User: The target is RNA polymerase subunit sigma-24 from Microbacteriaceae, possibly just one domain of it.

Target sequence: MGMLDWLHRPLHHRAVHVFRRAAECGDGERLAALLDPGVAVVVDAGDLEQPRIRVVHGAYEAIALLTHGMAAKPGLIIDERSVNAQAGLMLSRGGETIAAMTVDFTRGLISMVWIRLRPEKLRHWNEV

Starting minibinder sequence: MEEEKEIIEAIEEFLEEFAKVIRKRLKELEDDEEKFRKFREEAYKAMDELAEKYRKRYGDNKSARHLLALLIRRFARHGFNMAYFDREERRRR

Co-folded model of the target and the binder:
């Protein structure tokens, strides 16, 4: 456990909260202010034996993907949660977890978004 | 844009190769904290070796080098986060 990670945890939770709200509302301008211009979004679908991974690179492309996947819709619940001591989000629908997200920061901006989808039921996010 | 698309597809292939290796091992070790931590160091090393293979394949392409540098250590950490997530999902049943 790194000293720097400990010191930045409250700021990361706050940033994840702002990020979640912007994505739910489709607020691209606000998302652009939170994301590093070279941000990458990694969508990790598939099971443990047959991983399927997609990478989206760039703020514009990331905003399109994130707003598509996180836009408010019936039954979608997004909870802010720590994942392995890292600020993150848990998405669920109908009482089932459908995705887990964590983020990485570089100089205060989100530089990576990691999305773990439950296999096969969640491919629609990958088809944006 | 087409060059970047090819680079991204190559990076996706690289990440899938790495995930196959890492996830099978992480599942085998998930209840042994010391071996899990030692494997984390091995995973960083394996990630560096795979990244070098792809760096050689794409030569001096700056976009590939930048994206690989951004991803190398962070994807290994992602692997541990997802092993943790998968383990928690199994325990909730």
């Amino acid at each position: 456990m790194g000293m720097l990670d400990w010191l930045h945890r409250p700021l990361h939770h706050r940033a994840v909260h702002v990020f979640r709200r912007a994505a739910e509302c489709g607020d691209g301008e606000r998302l652009a202010a939170l994301l590093d211009p070279g941000v990458a979004v990694v969508v990790d679908a598939g099971d443990l034996e047959q991983p399927r991974i997609r990478v989206v690179h760039g703020a514009y492309e990331a905003i399109a993907l994130l707003t598509h996947g996180m836009a408010a819709k019936p039954g979608l619940i997004i909870d802010e949660r720590s994942v392995n001591a890292q600020a993150g989000l848990m998405l669920s629908r109908g009482g089932e977890t459908i995705a887990a997200m964590t983020v990485d920061f570089t100089r205060g901006l989100i530089s990576m978004v990691w999305i773990r989808l439950r296999p096969e039921k969640l491919r629609h996010w990958n088809e944006v | 844009m087409e060059e970047e698309k090819e680079i991204i597809e190559a990076i996706e292939e690289f990440l899938e190769e790495f995930a196959k290796v890492i996830r099978k091992r992480l599942k085998e070790l998930e209840d042994d904290e010391e071996k899990f931590r030692k494997f984390r160091e091995e995973a960083y090393k394996a990630m560096d070796e795979l990244a070098e293979k792809y760096r050689k394949r794409y030569g001096d392409n700056k976009s590939a080098r930048h994206l690989l540098a951004l991803l190398i250590r962070r994807f290994a950490r992602h692997g541990f986060n997802m092993a943790y997530f998968d383990r928690e999902e199994r325990r909730r049943r």

Where do they meet?

Advisor: Binder helix 1 runs along the target's P51 loop and the I53–H57 strand, while helix 3 covers the strands bearing target D104, M112 and W114. All structures and binding outcomes here are computed, and none has been tested experimentally.

User: What does A19R/F75E do to the binder?

Advisor: Predicted affinity falls sharply, and no reliable pose emerges. Binder A19 sat against target P51, and F75 against target I53 and W114. Either charged replacement could disrupt that nonpolar packing.

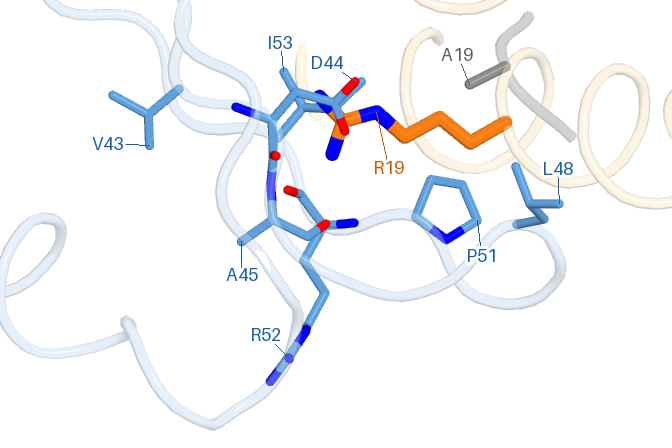
A19R laid onto the earlier pose near target P51 and I53, with the old side chain gray, the new one orange and target residues blue. Only one of the repeated predictions is pictured each time, with dashes for its possible hydrogen bonds; the discussion ignores those that don't recur across predictions.

User: And E16R?

Advisor: Computed binding holds about level. On helix 1, arginine keeps glutamate's contacts with target P51 and I53 but loses R52 and the hydrogen bond to I53's backbone. The starting design remains the current lead.

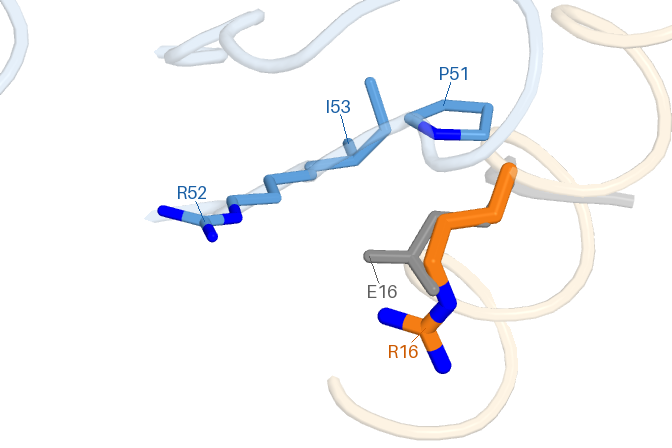
E16R beside target P51, R52 and I53.

User: What about R74H/R90A?

Advisor: Predicted affinity is essentially unchanged, so neither is kept. On helix 3, H74 hydrogen-bonds to target D104, replacing arginine's bonds to T106 and S111, perhaps an even trade. Binder position 90 has no lasting contact either way.

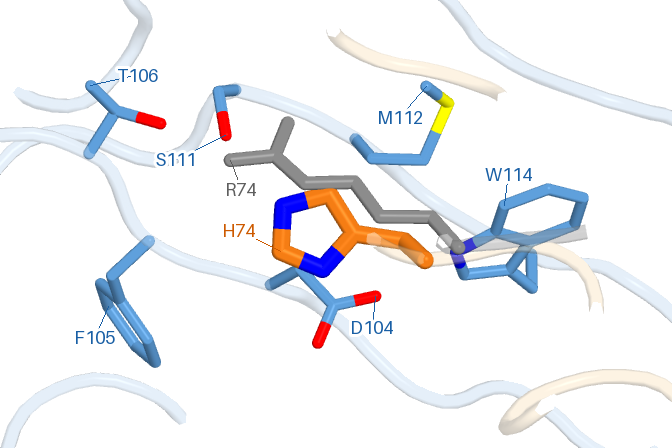
R74H with target D104, T106, S111 and W114.

User: How does R77F fare?

Advisor: It is predicted to bind about as well, and is not adopted. This helix 3 position exchanges a salt bridge with target D104 for packing against Q86, suggesting that the bridge is dispensable.

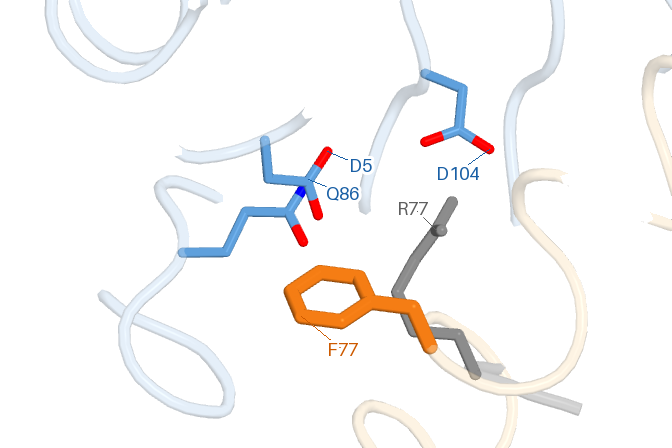
R77F near target Q86 and D104.

User: And L70E/D86E?

Advisor: Computed binding goes up, making this the current lead. On helix 3, position 70 now only grazes target M112, while the longer acid at 86 reaches target R118 in a new salt bridge. Binder L71 also gains target W114. The bridge may help, but neither mutation is tested alone.

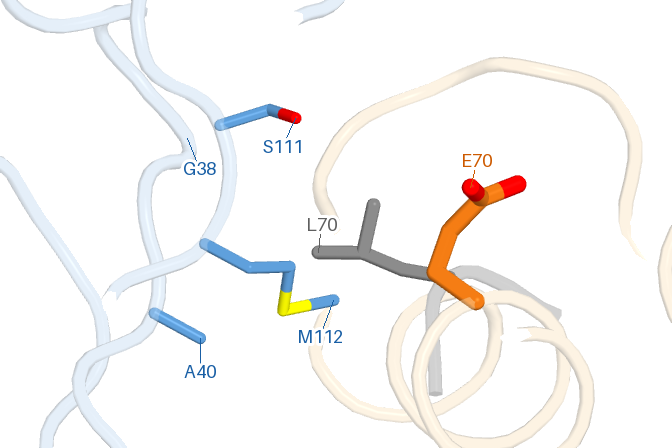
L70E near target S111 and M112.

User: What happens with L71Q/H78N/M82W?

Advisor: Predicted affinity rises sharply, and this variant becomes the current lead. The pose shifts as these helix 3 residues find new partners. Q71 trades leucine's packing on target V55 and W114 for hydrogen bonds to the backbone of G38 and S111. N78 bonds to target D104, where histidine bonded to D44. W82 keeps methionine's contacts with target A100 and R116 and spreads its broad ring over V83, T102 and W114.

Elsewhere, binder H66 gains a hydrogen bond to target H57, and binder R23 loses its salt bridge with target D44. The three mutations share the credit.

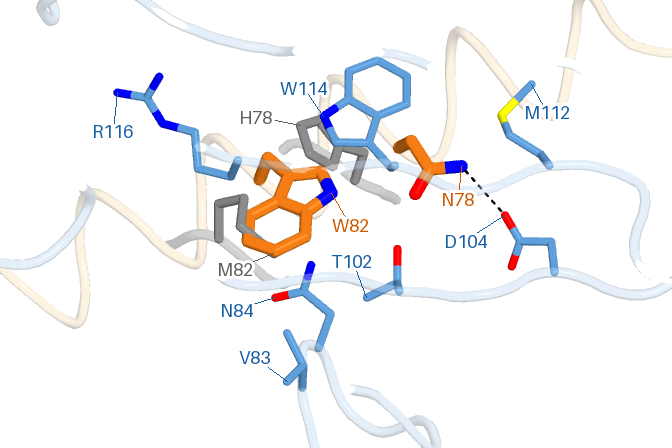
M82W and H78N among target V83, T102, D104, W114 and R116.

User: What about E4W/E16A/R91Y?

Advisor: This variant is predicted to bind worse. W4 rests on target H57 without glutamate's hydrogen bond, and A16 cannot reach the backbone of target I53. Binder position 91 makes no stable contact before or after. The lost helix 1 bonds plausibly contribute, as may binder H66 leaving target H57.

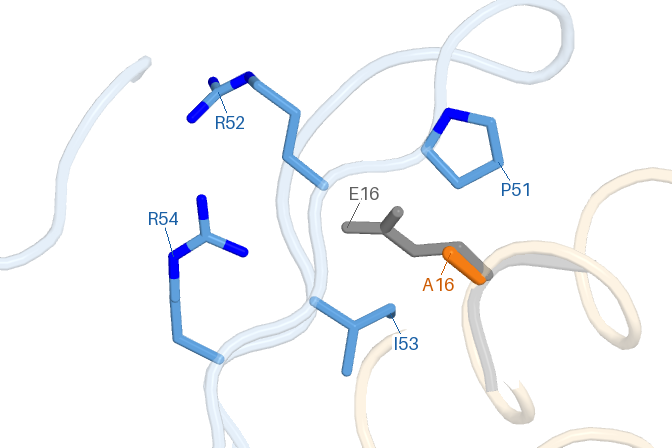
E16A beside target P51, I53 and R54.

User: And N78H?

Advisor: Computed binding goes down steeply. Histidine still bonds to target D104 and touches W114, adding M112, but binder H66 loses target H57 and binder Q71 loses its bond to target S111. The larger ring may unseat helix 3 in this pose.

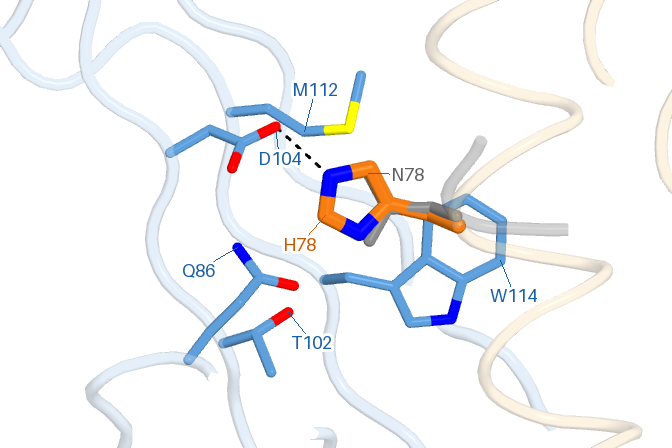
N78H with target D104, M112 and W114.

User: How about L67M/F85V?

Advisor: Predicted affinity falls a long way. On helix 3, position 67 moves from target H57 to G38, while 85 leaves target N84 and merely brushes V83. Binder H66 again loses its bond to target H57. Either mutation could be responsible.

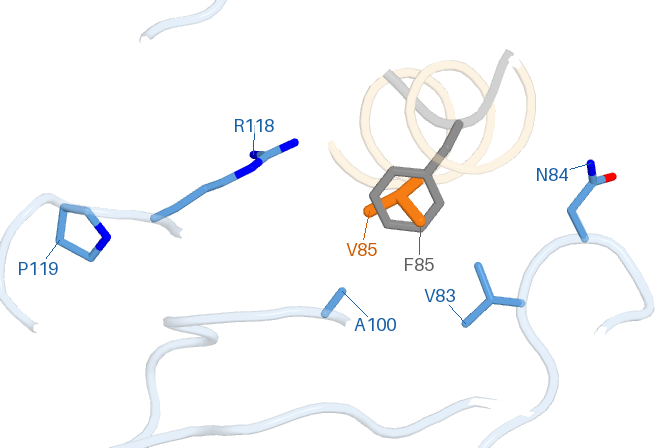
F85V near target V83 and N84.

User: What does E16Q do?

Advisor: Computed binding goes down. Glutamine keeps the bond to target I53's backbone but loses P51, and binder H66 comes off target H57. Negative charge may suit the neighboring target arginines, yet E16R was neutral in the starting design, so any such preference seems to depend on context.

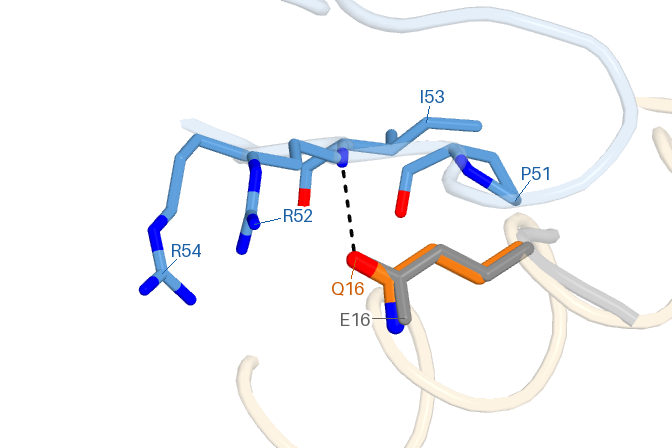
E16Q beside target P51, R52, I53 and R54.

User: And I8Y/E16R/Q71Y?

Advisor: It is predicted to bind much worse. The pose moves, with Y8 leaving target V55 to bond with H57, and R16 retaining only target P51. Y71 lies against target A40, V55 and M112 without glutamine's backbone bonds. Extra packing apparently fails to compensate, though no single mutation can be blamed.

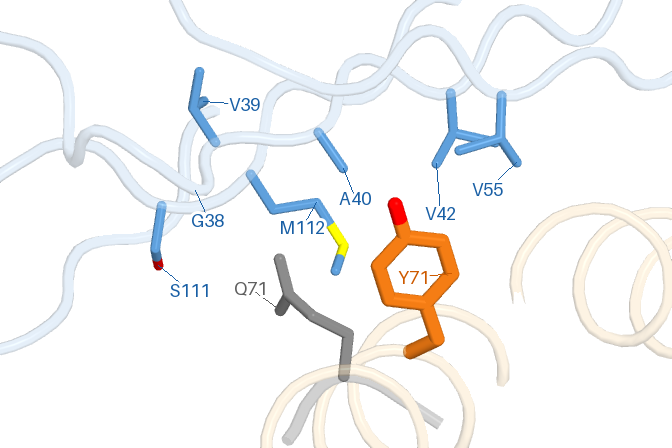
Q71Y among target G38, A40, V55, S111 and M112.

User: What about N78S/R90K?

Advisor: Predicted affinity falls heavily. Serine touches target M112 and W114 but loses the D104 bond, and the pose shifts. K90 gives up arginine's faint contacts with target L48 and N126. Taken with N78H, this suggests asparagine has the reach and size that position 78 needs.

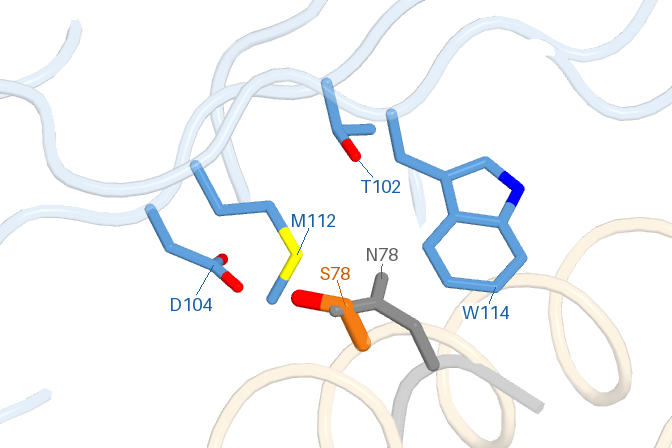
N78S near target D104, M112 and W114.

User: And L67R/F75D?

Advisor: Computed binding goes down drastically, leaving no dependable pose. Binder L67 lay against target H57, and F75 against the hydrophobic target patch of V42, V55 and M112. Burying an acid there is probably costly, although both variants with an acidic 75 carry a second mutation.

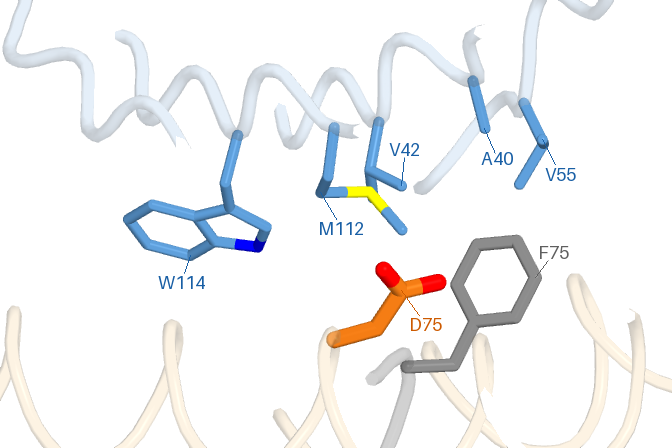
F75D near target V42, V55 and M112.

User: How does K20R/W82F/F85G compare?

Advisor: It is predicted to bind far worse. R20 still meets target P51, and F82 touches the same target residues as tryptophan, while G85 loses target N84. Smaller side chains may cover this surface less fully, but their effects are not separated.

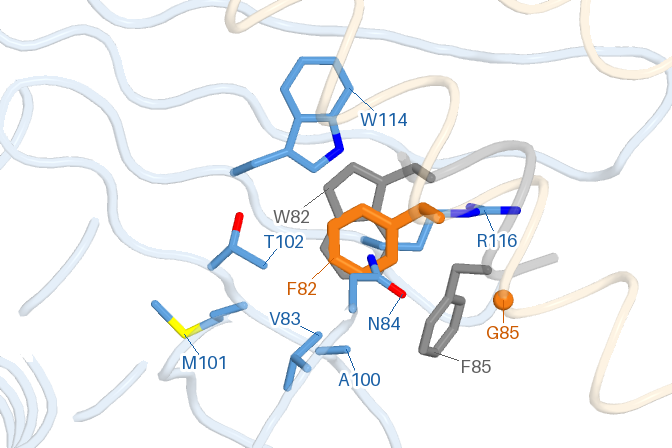
W82F and F85G near target V83, N84, W114 and R116.

User: What about I72G?

Advisor: Predicted affinity rises, and this becomes the current lead. Neither residue at this helix 3 position holds a contact with the target. Binder F75 gains target A40 and binder N81 loses target N84. Removing bulk might let the helix settle, but the contacts offer no clear explanation.

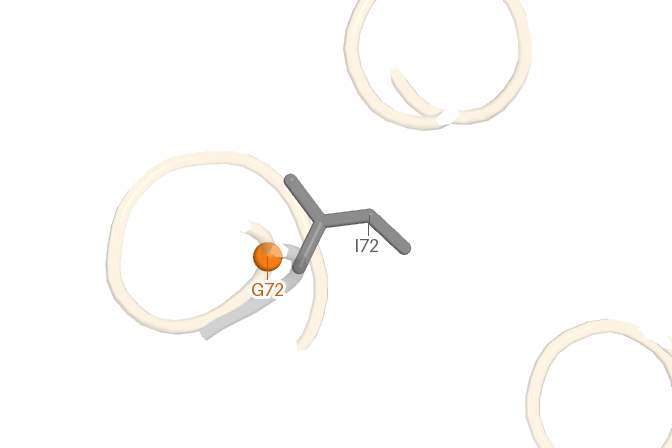
I72G, with no target residue close enough to draw.

User: And Y44L?

Advisor: Computed binding goes down sharply. On helix 2, tyrosine both hydrogen-bonds to and packs against target W6. Leucine does neither, and the pose changes, suggesting that the tyrosine anchors the target's N-terminal helix.

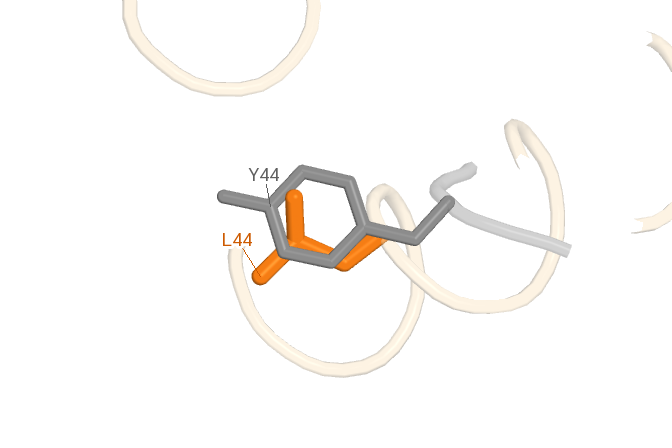
Y44L with the old binder laid onto the new pose and no target residue close enough to draw.

User: What does H66E do?

Advisor: Predicted affinity falls steeply. On helix 3, histidine sits against target G38 and H57 and hydrogen-bonds to H57. Glutamate keeps none of this, and the binder shifts. As a lone mutation, it supports an anchoring role for H66.

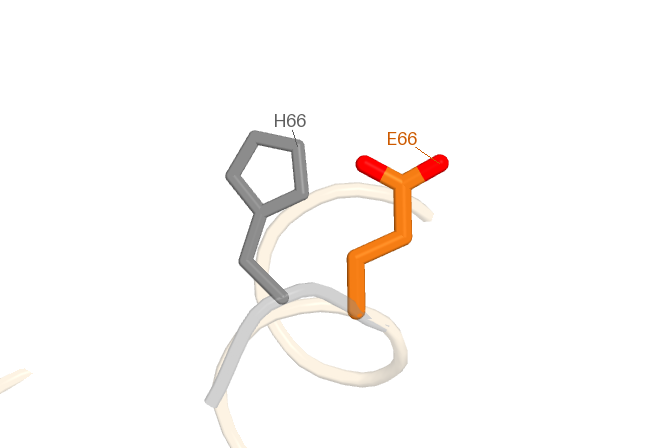
H66E with the old binder laid onto the new pose and no target residue close enough to draw.

User: And F36L/H66E?

Advisor: This variant is predicted to bind much worse than the current lead. E66 again leaves target G38 and H57, while L36 on helix 2 loses phenylalanine's contact with target M3. H66E alone causes a large drop, so the effect of F36L is unclear.

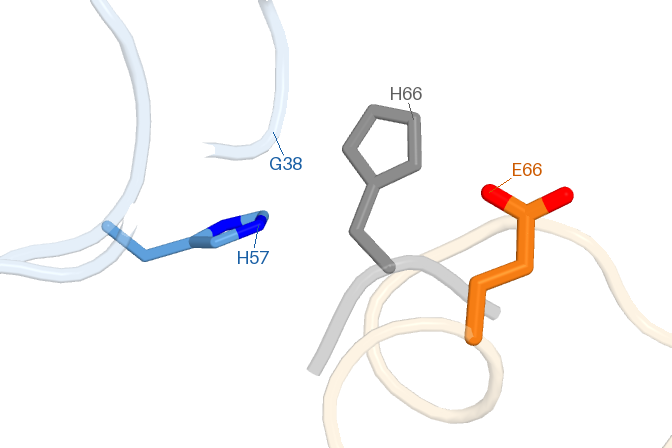
H66E near target G38 and H57.

User: Which design comes out best?

Advisor: The one carrying L70E/L71Q/I72G/H78N/M82W/D86E, which has a confidently modelled interface and is predicted to bind far better than the start.

Final sequence: MEEEKEIIEAIEEFLEEFAKVIRKRLKELEDDEEKFRKFREEAYKAMDELAEKYRKRYGDNKSARHLLAEQGRRFARNGFNWAYFEREERRRR

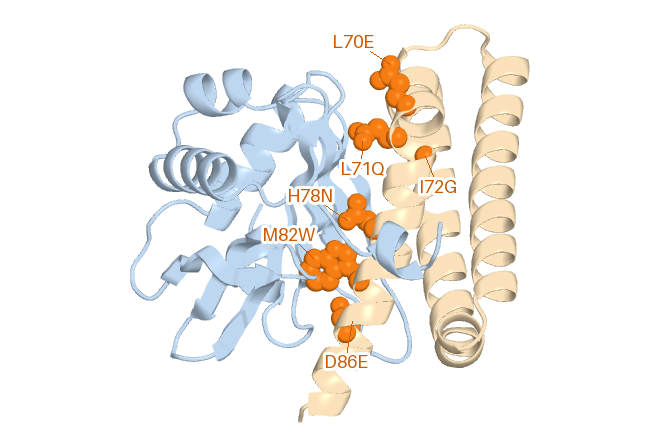
The final complex, with the target pale blue, the binder pale orange and side chains that differ from the start as orange spheres.

User: What does this target want from a binder?

Advisor: The predictions favor hydrophobic packing bordered by well-placed hydrogen bonds. Single mutations give the firmest support to binder H66 at target H57, N78 at target D104, Y44 at target W6 and, in the later pose, E16 along the target's I53 strand. Glycine is also favored over isoleucine at binder position 72, for unclear reasons.

Combined mutations suggest keeping binder F75 on the target's V42, V55 and M112 patch, a broad W82 by target W114 and R116, and a bulky F85 near target N84. They also favor a polar Q71 that reaches target backbone, and perhaps an acidic E86, which ends up paired with target R116.

The predictions argue against charge at binder position 75, a larger or smaller residue at 78, and shrinking the aromatic contacts. A new contact is no guarantee either, since the salt bridge from binder R23 to target D44 returns in many variants with lower predicted affinity.